Nanobody variants against a bacterial CPXCG motif-containing cysteine-rich protein

The target was a bacterial CPXCG motif-containing cysteine-rich protein. Its binding site spanned strands, loops and helices, with hydrophobic patches lying close to charged side chains.

Target sequence: MATTVDNYFQAGWRDQQHTCAACEWKGSSRAMVMELAEDVTEYDCPVCENPLLIVVHPDIDQVQAAAASGNEEAQQQLEIIASFPRPD

Starting nanobody (VHH): QLQLVESGGGLVQAGGSLRLSCTASGSILDMGWFRQGPGKEREFVAVIEAFDGSDYYVDSVKGRFTISRDNAKNTLYLQMNSLKSEDTAVYYCAAWVPVRRLYDEYWGKGTRVTVSS

Computed backbone of the complex, before any changes:
């Protein structure tokens, strides 16, 4: 079963080691196969494609709270979001 | 609307090198390269994170491909060395915003790379 990260801004999830139960591959999400989706990013074993990690995308309230607490990634995300043209 | 334009594809012999470029018309986002080989689904190749410039690669290209970004030019690069026939694909530049309900992903039209033996 895949591990789930539901606090995108928690430290260390990118470096956490995972072991694929099916093929014994070991590594972090940095070496996995990334699949993008609206609500999550899924990371799959690069050998057998089993899902190993599911990272839940933050909502805007989580981004704002993390930025207010000093998280630099969240602060940058707010700047990026503000720079897009708004439809209305 | 964010626009992504890839270039640099072509025909190259195995062992050769190519450099792909992707010019963005907007803000710097998480960006990456994906590829789709003949009869295959699109697969991840490399990503560079907007926050700290950290780069990641699928295992099959590690040591051969290098992703980089020139923030002043809004341009993403993929340096491809030691090319193999299995690298033959249409390469797509992508950018995305990983925030729920504001999620958006942007894709270029692709640039074709053919590696001959």
């Amino acid at each position: 079963m895949a591990t789930t990260v539901d606090n995108y801004f928690q430290a260390g999830w990118r470096d956490q080691q995972h072991t694929c139960a099916a093929c014994e591959w070991k590594g972090s999400s940095r070496a996995m196969v990334m699949e993008l989706a609206e609500d999550v990013t899924e990371y799959d074993c690069p050998v057998c494609e089993n899902p190993l990690l599911i990272v839940v995308h933050p909502d805007i309230d989580q981004v704002q709270a993390a930025a207010a607490s000093g998280n630099e990634e969240a602060q940058q995300q707010l700047e990026i979001i503000a720079s897009f043209p708004r439809p209305d | 609307q964010l626009q992504l334009v890839e270039s640099g594809g072509g025909l190259v012999q195995a062992g050769g090198s190519l450099r792909l470029s992707c010019t963005a018309s907007g803000s710097i986002l998480d960006m990456g390269w994906f590829r789709q080989g003949p009869g295959k689904e699109r697969e991840f190749v490399a990503v560079i994170e907007a926050f700290d410039g950290s780069d990641y690669y699928v295992d099959s290209v590690k040591g051969r491909f290098t992703i980089s970004r020139d923030n002043a030019k809004n341009t993403l690069y993929l340096q491809m060395n030691s090319l193999k026939s299995e690298d033959t694909a249409v390469y797509y530049c992508a950018a995305w915003v990983p925030v729920r309900r504001l999620y958006d992903e942007y894709w270029g039209k692709g640039t074709r790379v053919t590696v001959s033996s």

All structures and outcomes here were computed rather than measured, so experiments might show different effects. Residues are numbered sequentially along each chain, not by an antibody scheme. Every edit was to the nanobody, and each design was made from and compared with the template, meaning the best design up to that point.

1. V97L left predicted affinity about the same. Valine had rested against target F84, whereas leucine reached target Q77 and I81 instead. This looked like an even trade of contacts, and the starting design remained the template.

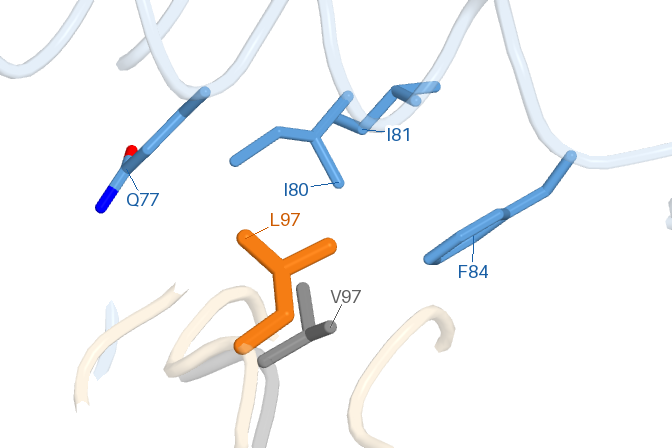
V97L beside target Q77, I80, I81 and F84, with the old side chain in gray, the new one in orange and target residues in blue. The close-ups each come from a single predicted structure, whose polar contacts are dashed; the text goes by what most predictions agree on, which may be fewer bonds.

2. Y56I was computed to be neutral and was not kept. Tyrosine had both lain against target R30 and hydrogen-bonded to it, while isoleucine retained only the packing. The hydrogen bond apparently brought little net benefit.

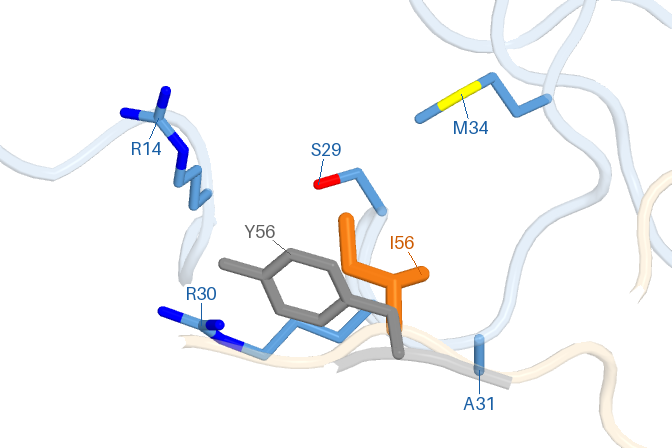
Y56I with target R14, S29, R30, A31 and M34.

3. With R101G/E105K, predicted affinity hardly moved, and the template stayed. Position 101 had no lasting target contact with either side chain, and position 105 only grazed target L36 whatever its charge. Elsewhere, binder L2 picked up target F84 and binder Y56 picked up target M34 and Y43, while binder Y103 lost target H57.

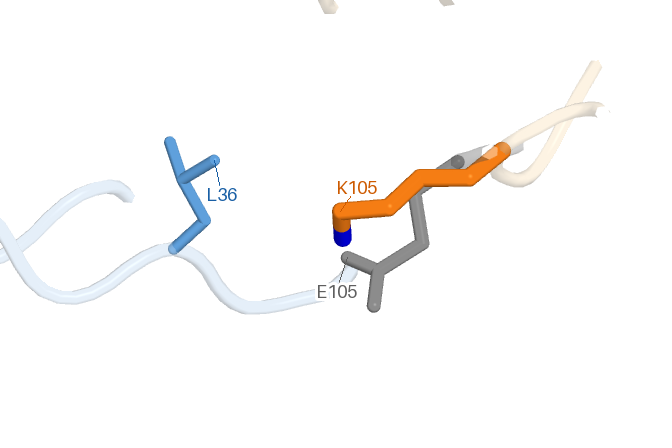
E105K next to target L36.

4. P98N/Y103F was predicted to bind about as tightly as the template and was set aside. Asparagine met target H57 as proline had, and phenylalanine preserved the tyrosine's contacts with target A37, E38 and H57. At least in this pairing, the ring at 103 seemed able to do its job without the hydroxyl.

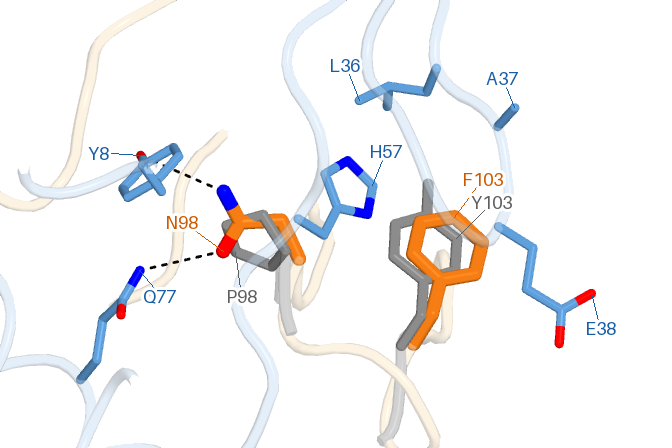
P98N and Y103F among target residues including A37, E38 and H57.

5. V97W made no appreciable difference to predicted affinity and was not carried forward. Where valine had touched only target F84, tryptophan covered target I80, I81 and F84 and hydrogen-bonded to Q77. Binder R100 lost its contact with target V56, but the contacts did not clearly explain why the broader coverage brought no gain.

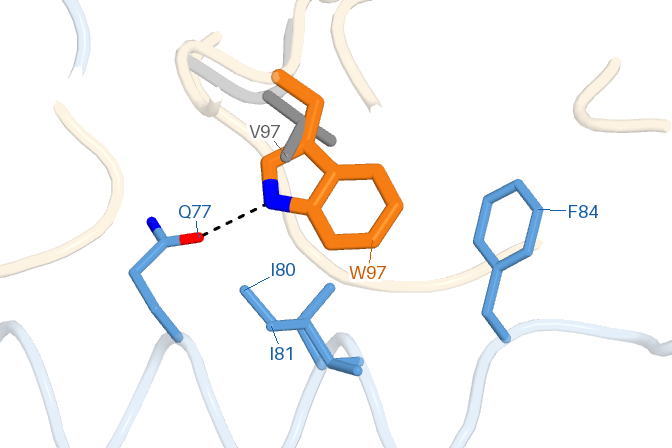
V97W with target Q77, I80, I81 and F84.

6. D30N/Y103Q was expected to reduce affinity and was dropped. In the template, binder D30 had no persistent partner on the target, while binder Y103 lay against target A37, E38 and H57. The variant could not be placed reliably, so its contacts were unknown. Loss of the aromatic ring was a plausible cause, though the two edits could not be separated.

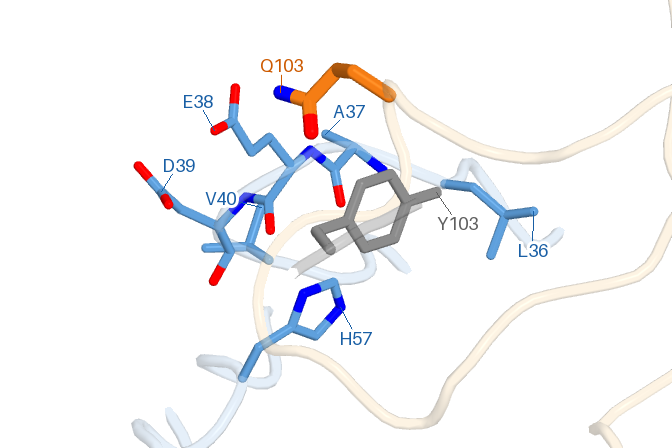
Y103Q laid onto the template's pose, near target A37, E38, D39 and H57.

7. Predicted affinity held roughly steady with F51Y/R100K, so the template did too. Binder F51 had contacted target E72 and E73, with a backbone hydrogen bond to Q76, whereas tyrosine sat against target R14 and E73. Lysine at 100 kept much of the arginine's packing and its backbone bond to target P58, but lost the salt bridge to target D59 and the hydrogen bonds to target H57 and Q62. New contacts from binder V97 to target Q77 and I80 may have helped offset that.

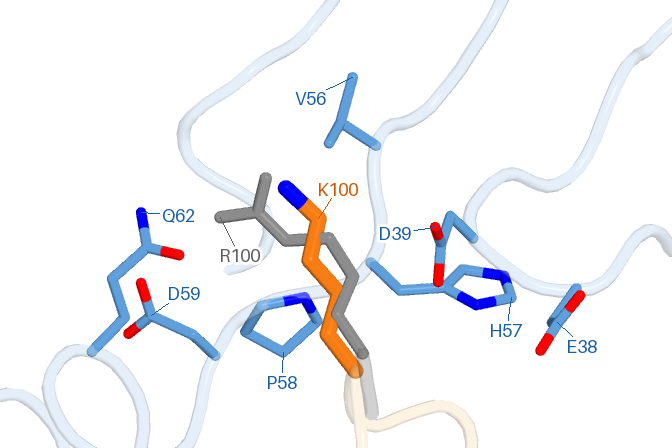
R100K with target D39, H57, P58, D59 and Q62.

8. F51K was predicted to bind more weakly and was not kept. It replaced the ring lying along target E72 and E73 with a flexible, positively charged chain. Lysine might seem a natural partner for glutamates, but the result suggested that the ring's broad surface mattered more. The variant's binding geometry was too uncertain to confirm this.

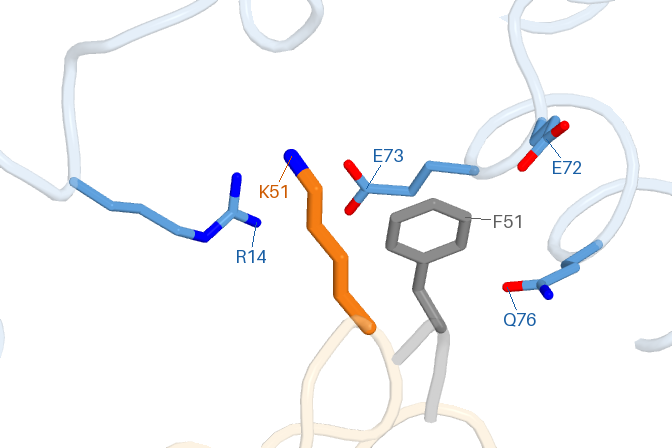
F51K near target R14, E72, E73 and Q76.

9. With Y56G, predicted affinity rose sharply, and this design became the template. Glycine gave up the tyrosine's hydrogen bond and nearly all its contact with target R30. However, backbone-to-backbone hydrogen bonds formed from binder Y57 to target R30 and from binder D59 to target A31. Removing the side chain probably let the main chains approach in a way that neither tyrosine nor isoleucine allowed. The gain came despite binder E49 now lying near the like-charged target E73.

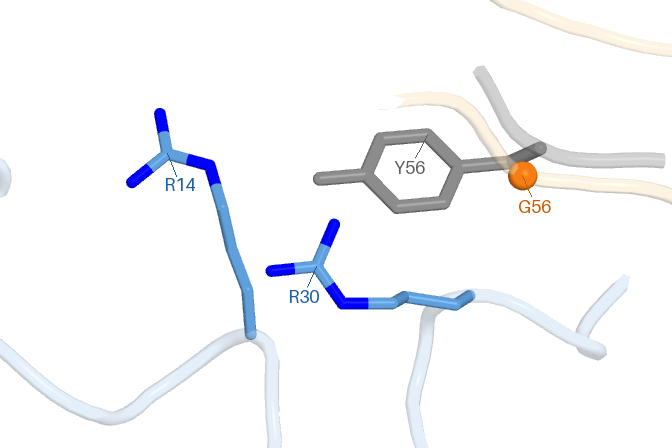
Y56G beside target R14 and R30.

10. P98S had essentially no effect on predicted affinity and was not adopted. Serine touched target H57 just as proline had, although binder F51 lost some packing against target Q76. Proline's rigidity seemed dispensable here.

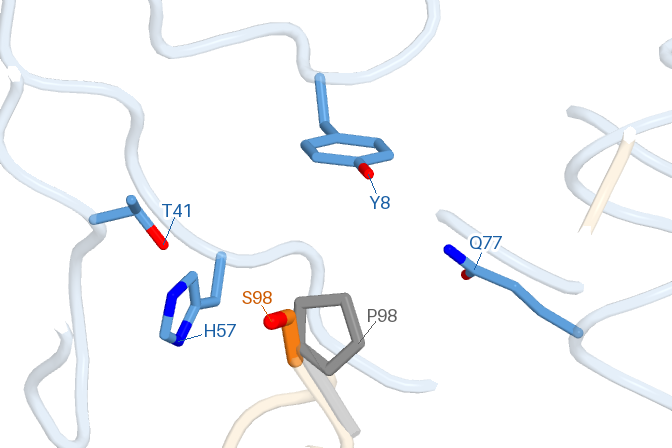
P98S with target Y8, T41, H57 and Q77.

11. D55Q/V97F was computed to be favorable, and both edits joined Y56G in the template. Position 55 only brushed target R30 before and after. Binder V97 had no stable contact in the Y56G background, whereas phenylalanine lay across target Q77, I80, I81 and F84. Binder L29 also gained target I80, while binder A50 and V99 gave up contacts. An aromatic ring on this largely hydrophobic patch was an attractive explanation, but the edit was not isolated, and tryptophan had been neutral in the starting background.

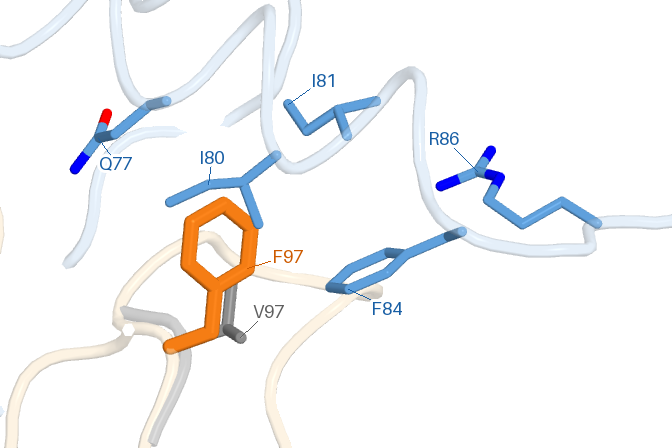
V97F with target Q77, I80, I81, F84 and R86.

12. Predicted affinity decreased with Y103L, which was discarded. Leucine left the tyrosine's place against target A37, E38 and H57 and touched target F84 instead. Binder L29 and L102 lost target I80 and I60, respectively, and gains that included a salt bridge from binder R101 to target D39 did not compensate. Hydrophobicity alone appeared insufficient at 103.

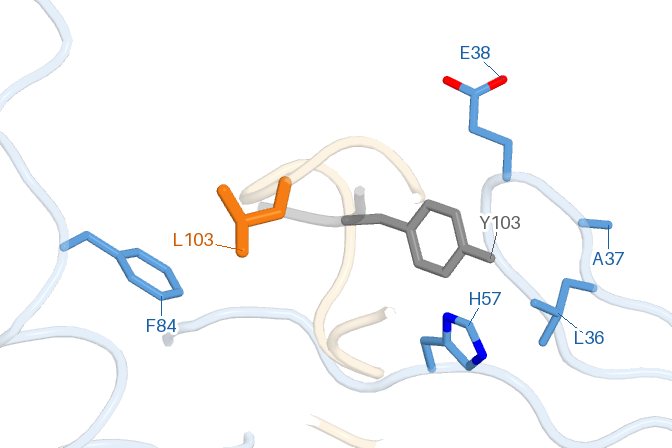
Y103L with target A37, E38, H57 and F84.

13. F51R was computed to be unfavorable, leaving the template as it was. Phenylalanine had rested on target E73 and made a backbone hydrogen bond to Q76. Arginine contacted target R14 and E73 but lost that bond and brought a positive charge close to target R14 and R30. Repulsion from these arginines was a likely cost, and could also account for the earlier lysine result.

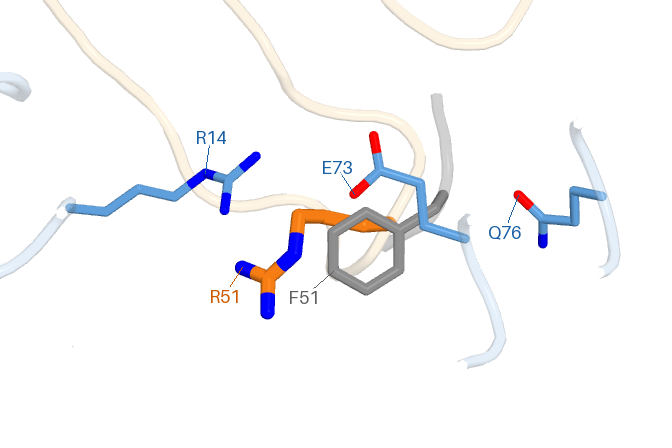
F51R beside target R14, E73 and Q76.

14. Predicted affinity fell steeply with D30V, and aspartate was retained. Neither side chain made sustained contact with the target, so direct contacts did not explain the drop. Elsewhere, binder S27 and D59 lost hydrogen bonds to target S83 and W25, respectively, and binder E49 lost its packing against target R14. The aspartate may have supported the shape of its own loop, with consequences across the interface.

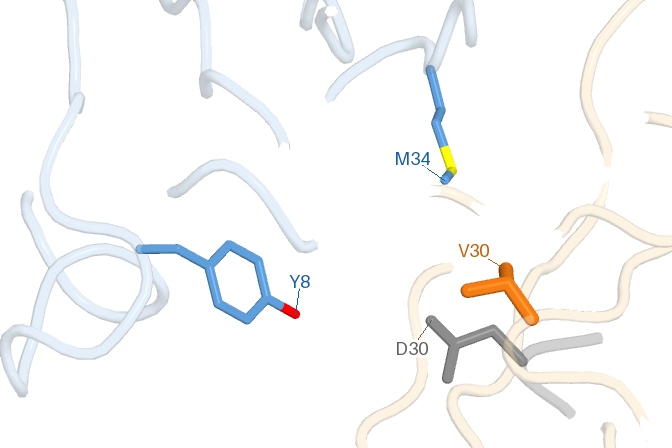
D30V with target Y8 and M34.

15. E49Y was expected to enhance affinity and was added to the template. Glutamate had formed a salt bridge with target R14 but also sat near the negative target E73. Tyrosine stayed against target R14, reached M34 and hydrogen-bonded to Y43. Binder F51 also gained target R14, and binder Q55 made a backbone hydrogen bond to target R30. Better packing and relief of charge repulsion probably outweighed the lost salt bridge.

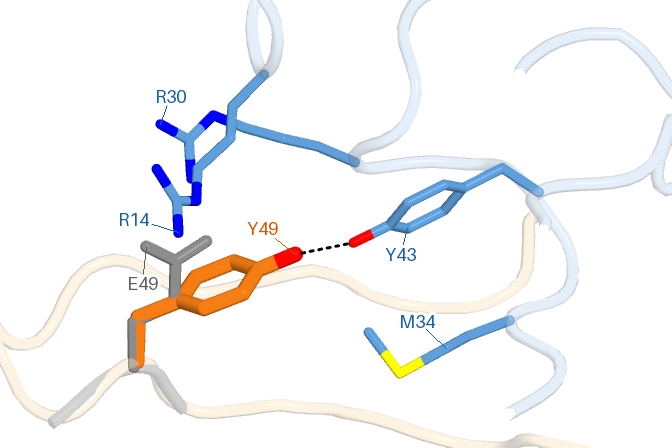
E49Y among target R14, R30, M34 and Y43.

16. F51R/R100Y was predicted to bind far more weakly and was rejected. Arginine at 51 traded the ring's packing and the backbone bond to target Q76 for a salt bridge with target E73, at the price of lying near target R14. Binder R100 had engaged target D39, H57, P58, D59 and Q62, but tyrosine kept only the D39 contact and the backbone bond to P58. The nanobody also shifted on the target. Since F51R alone had been unfavorable on the preceding template, both edits may have contributed.

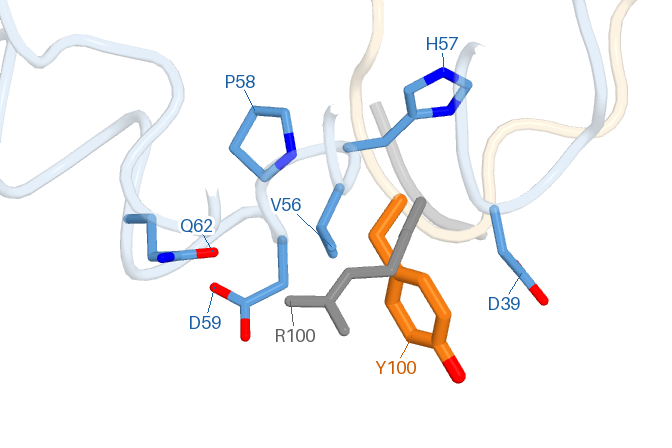
R100Y with target D39, H57, P58, D59 and Q62.

17. V47W decreased predicted affinity and was not kept. Valine had touched only target M34, while tryptophan spread over target S29, R30, M34 and Y43. Meanwhile, binder Y49 lost target M34, and binder D59 lost its backbone bond to target A31. The bulky ring likely crowded out interactions worth more than those it added.

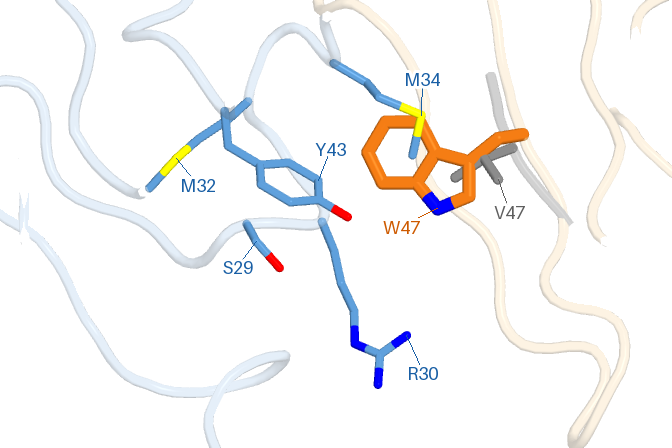
V47W with target S29, R30, M34 and Y43.

18. Y103V was computed to be strongly unfavorable, so tyrosine stayed. Valine lost the contacts with target A37, E38 and H57 and found no lasting replacement. The backbone bond from binder D59 to target A31 disappeared as well. The short, branched side chain probably could not reach the surface that the ring had covered.

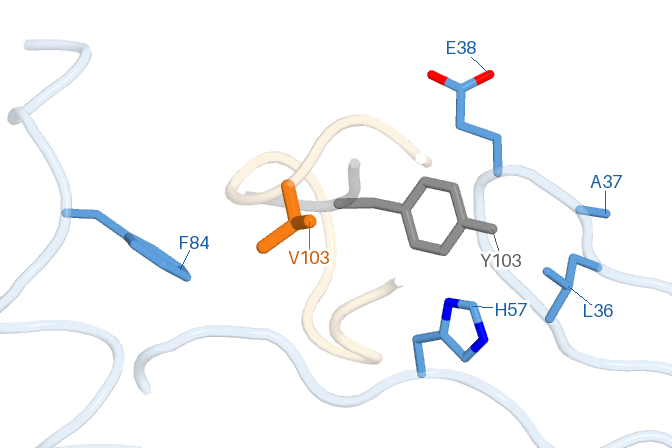
Y103V with target A37, E38, H57 and F84.

The best design overall carried E49Y/D55Q/Y56G/V97F. It was predicted to bind far more tightly than the starting nanobody, and its interface was modelled with confidence.

Final sequence: QLQLVESGGGLVQAGGSLRLSCTASGSILDMGWFRQGPGKEREFVAVIYAFDGSQGYVDSVKGRFTISRDNAKNTLYLQMNSLKSEDTAVYYCAAWFPVRRLYDEYWGKGTRVTVSS

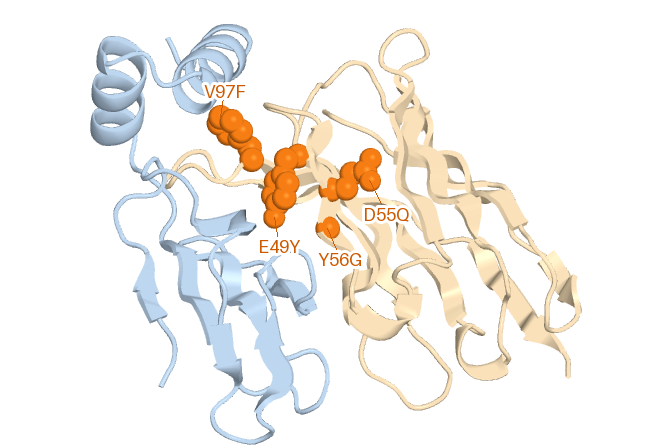
The final complex, with the target in pale blue, the nanobody in pale orange and the side chains that differ from the start as orange spheres.

Taken together, the predictions favored a binder whose backbone could pair with target R30 and A31, which went with glycine at binder position 56. Nearby, they preferred tyrosine to glutamate at 49, against target R14, M34 and Y43, and a compact valine to tryptophan at 47. Binder F34, F44 and W96 covered target V33, M34 and L36. Binder L29, F97 and L102 covered the hydrophobic patch around target I80, I81 and F84, although F97 was only tested together with Q55.

The predictions also favored an aromatic ring at binder positions 51 and 103, aspartate at 30, and a long, positively charged side chain at 100, near target D39 and D59. Binder positions 98, 101 and 105 tolerated the replacements tried. The changes to avoid, on this computed evidence, were a positive charge at 51, a non-aromatic residue at 103, valine at 30, a bulky ring at 47 and probably tyrosine at 100.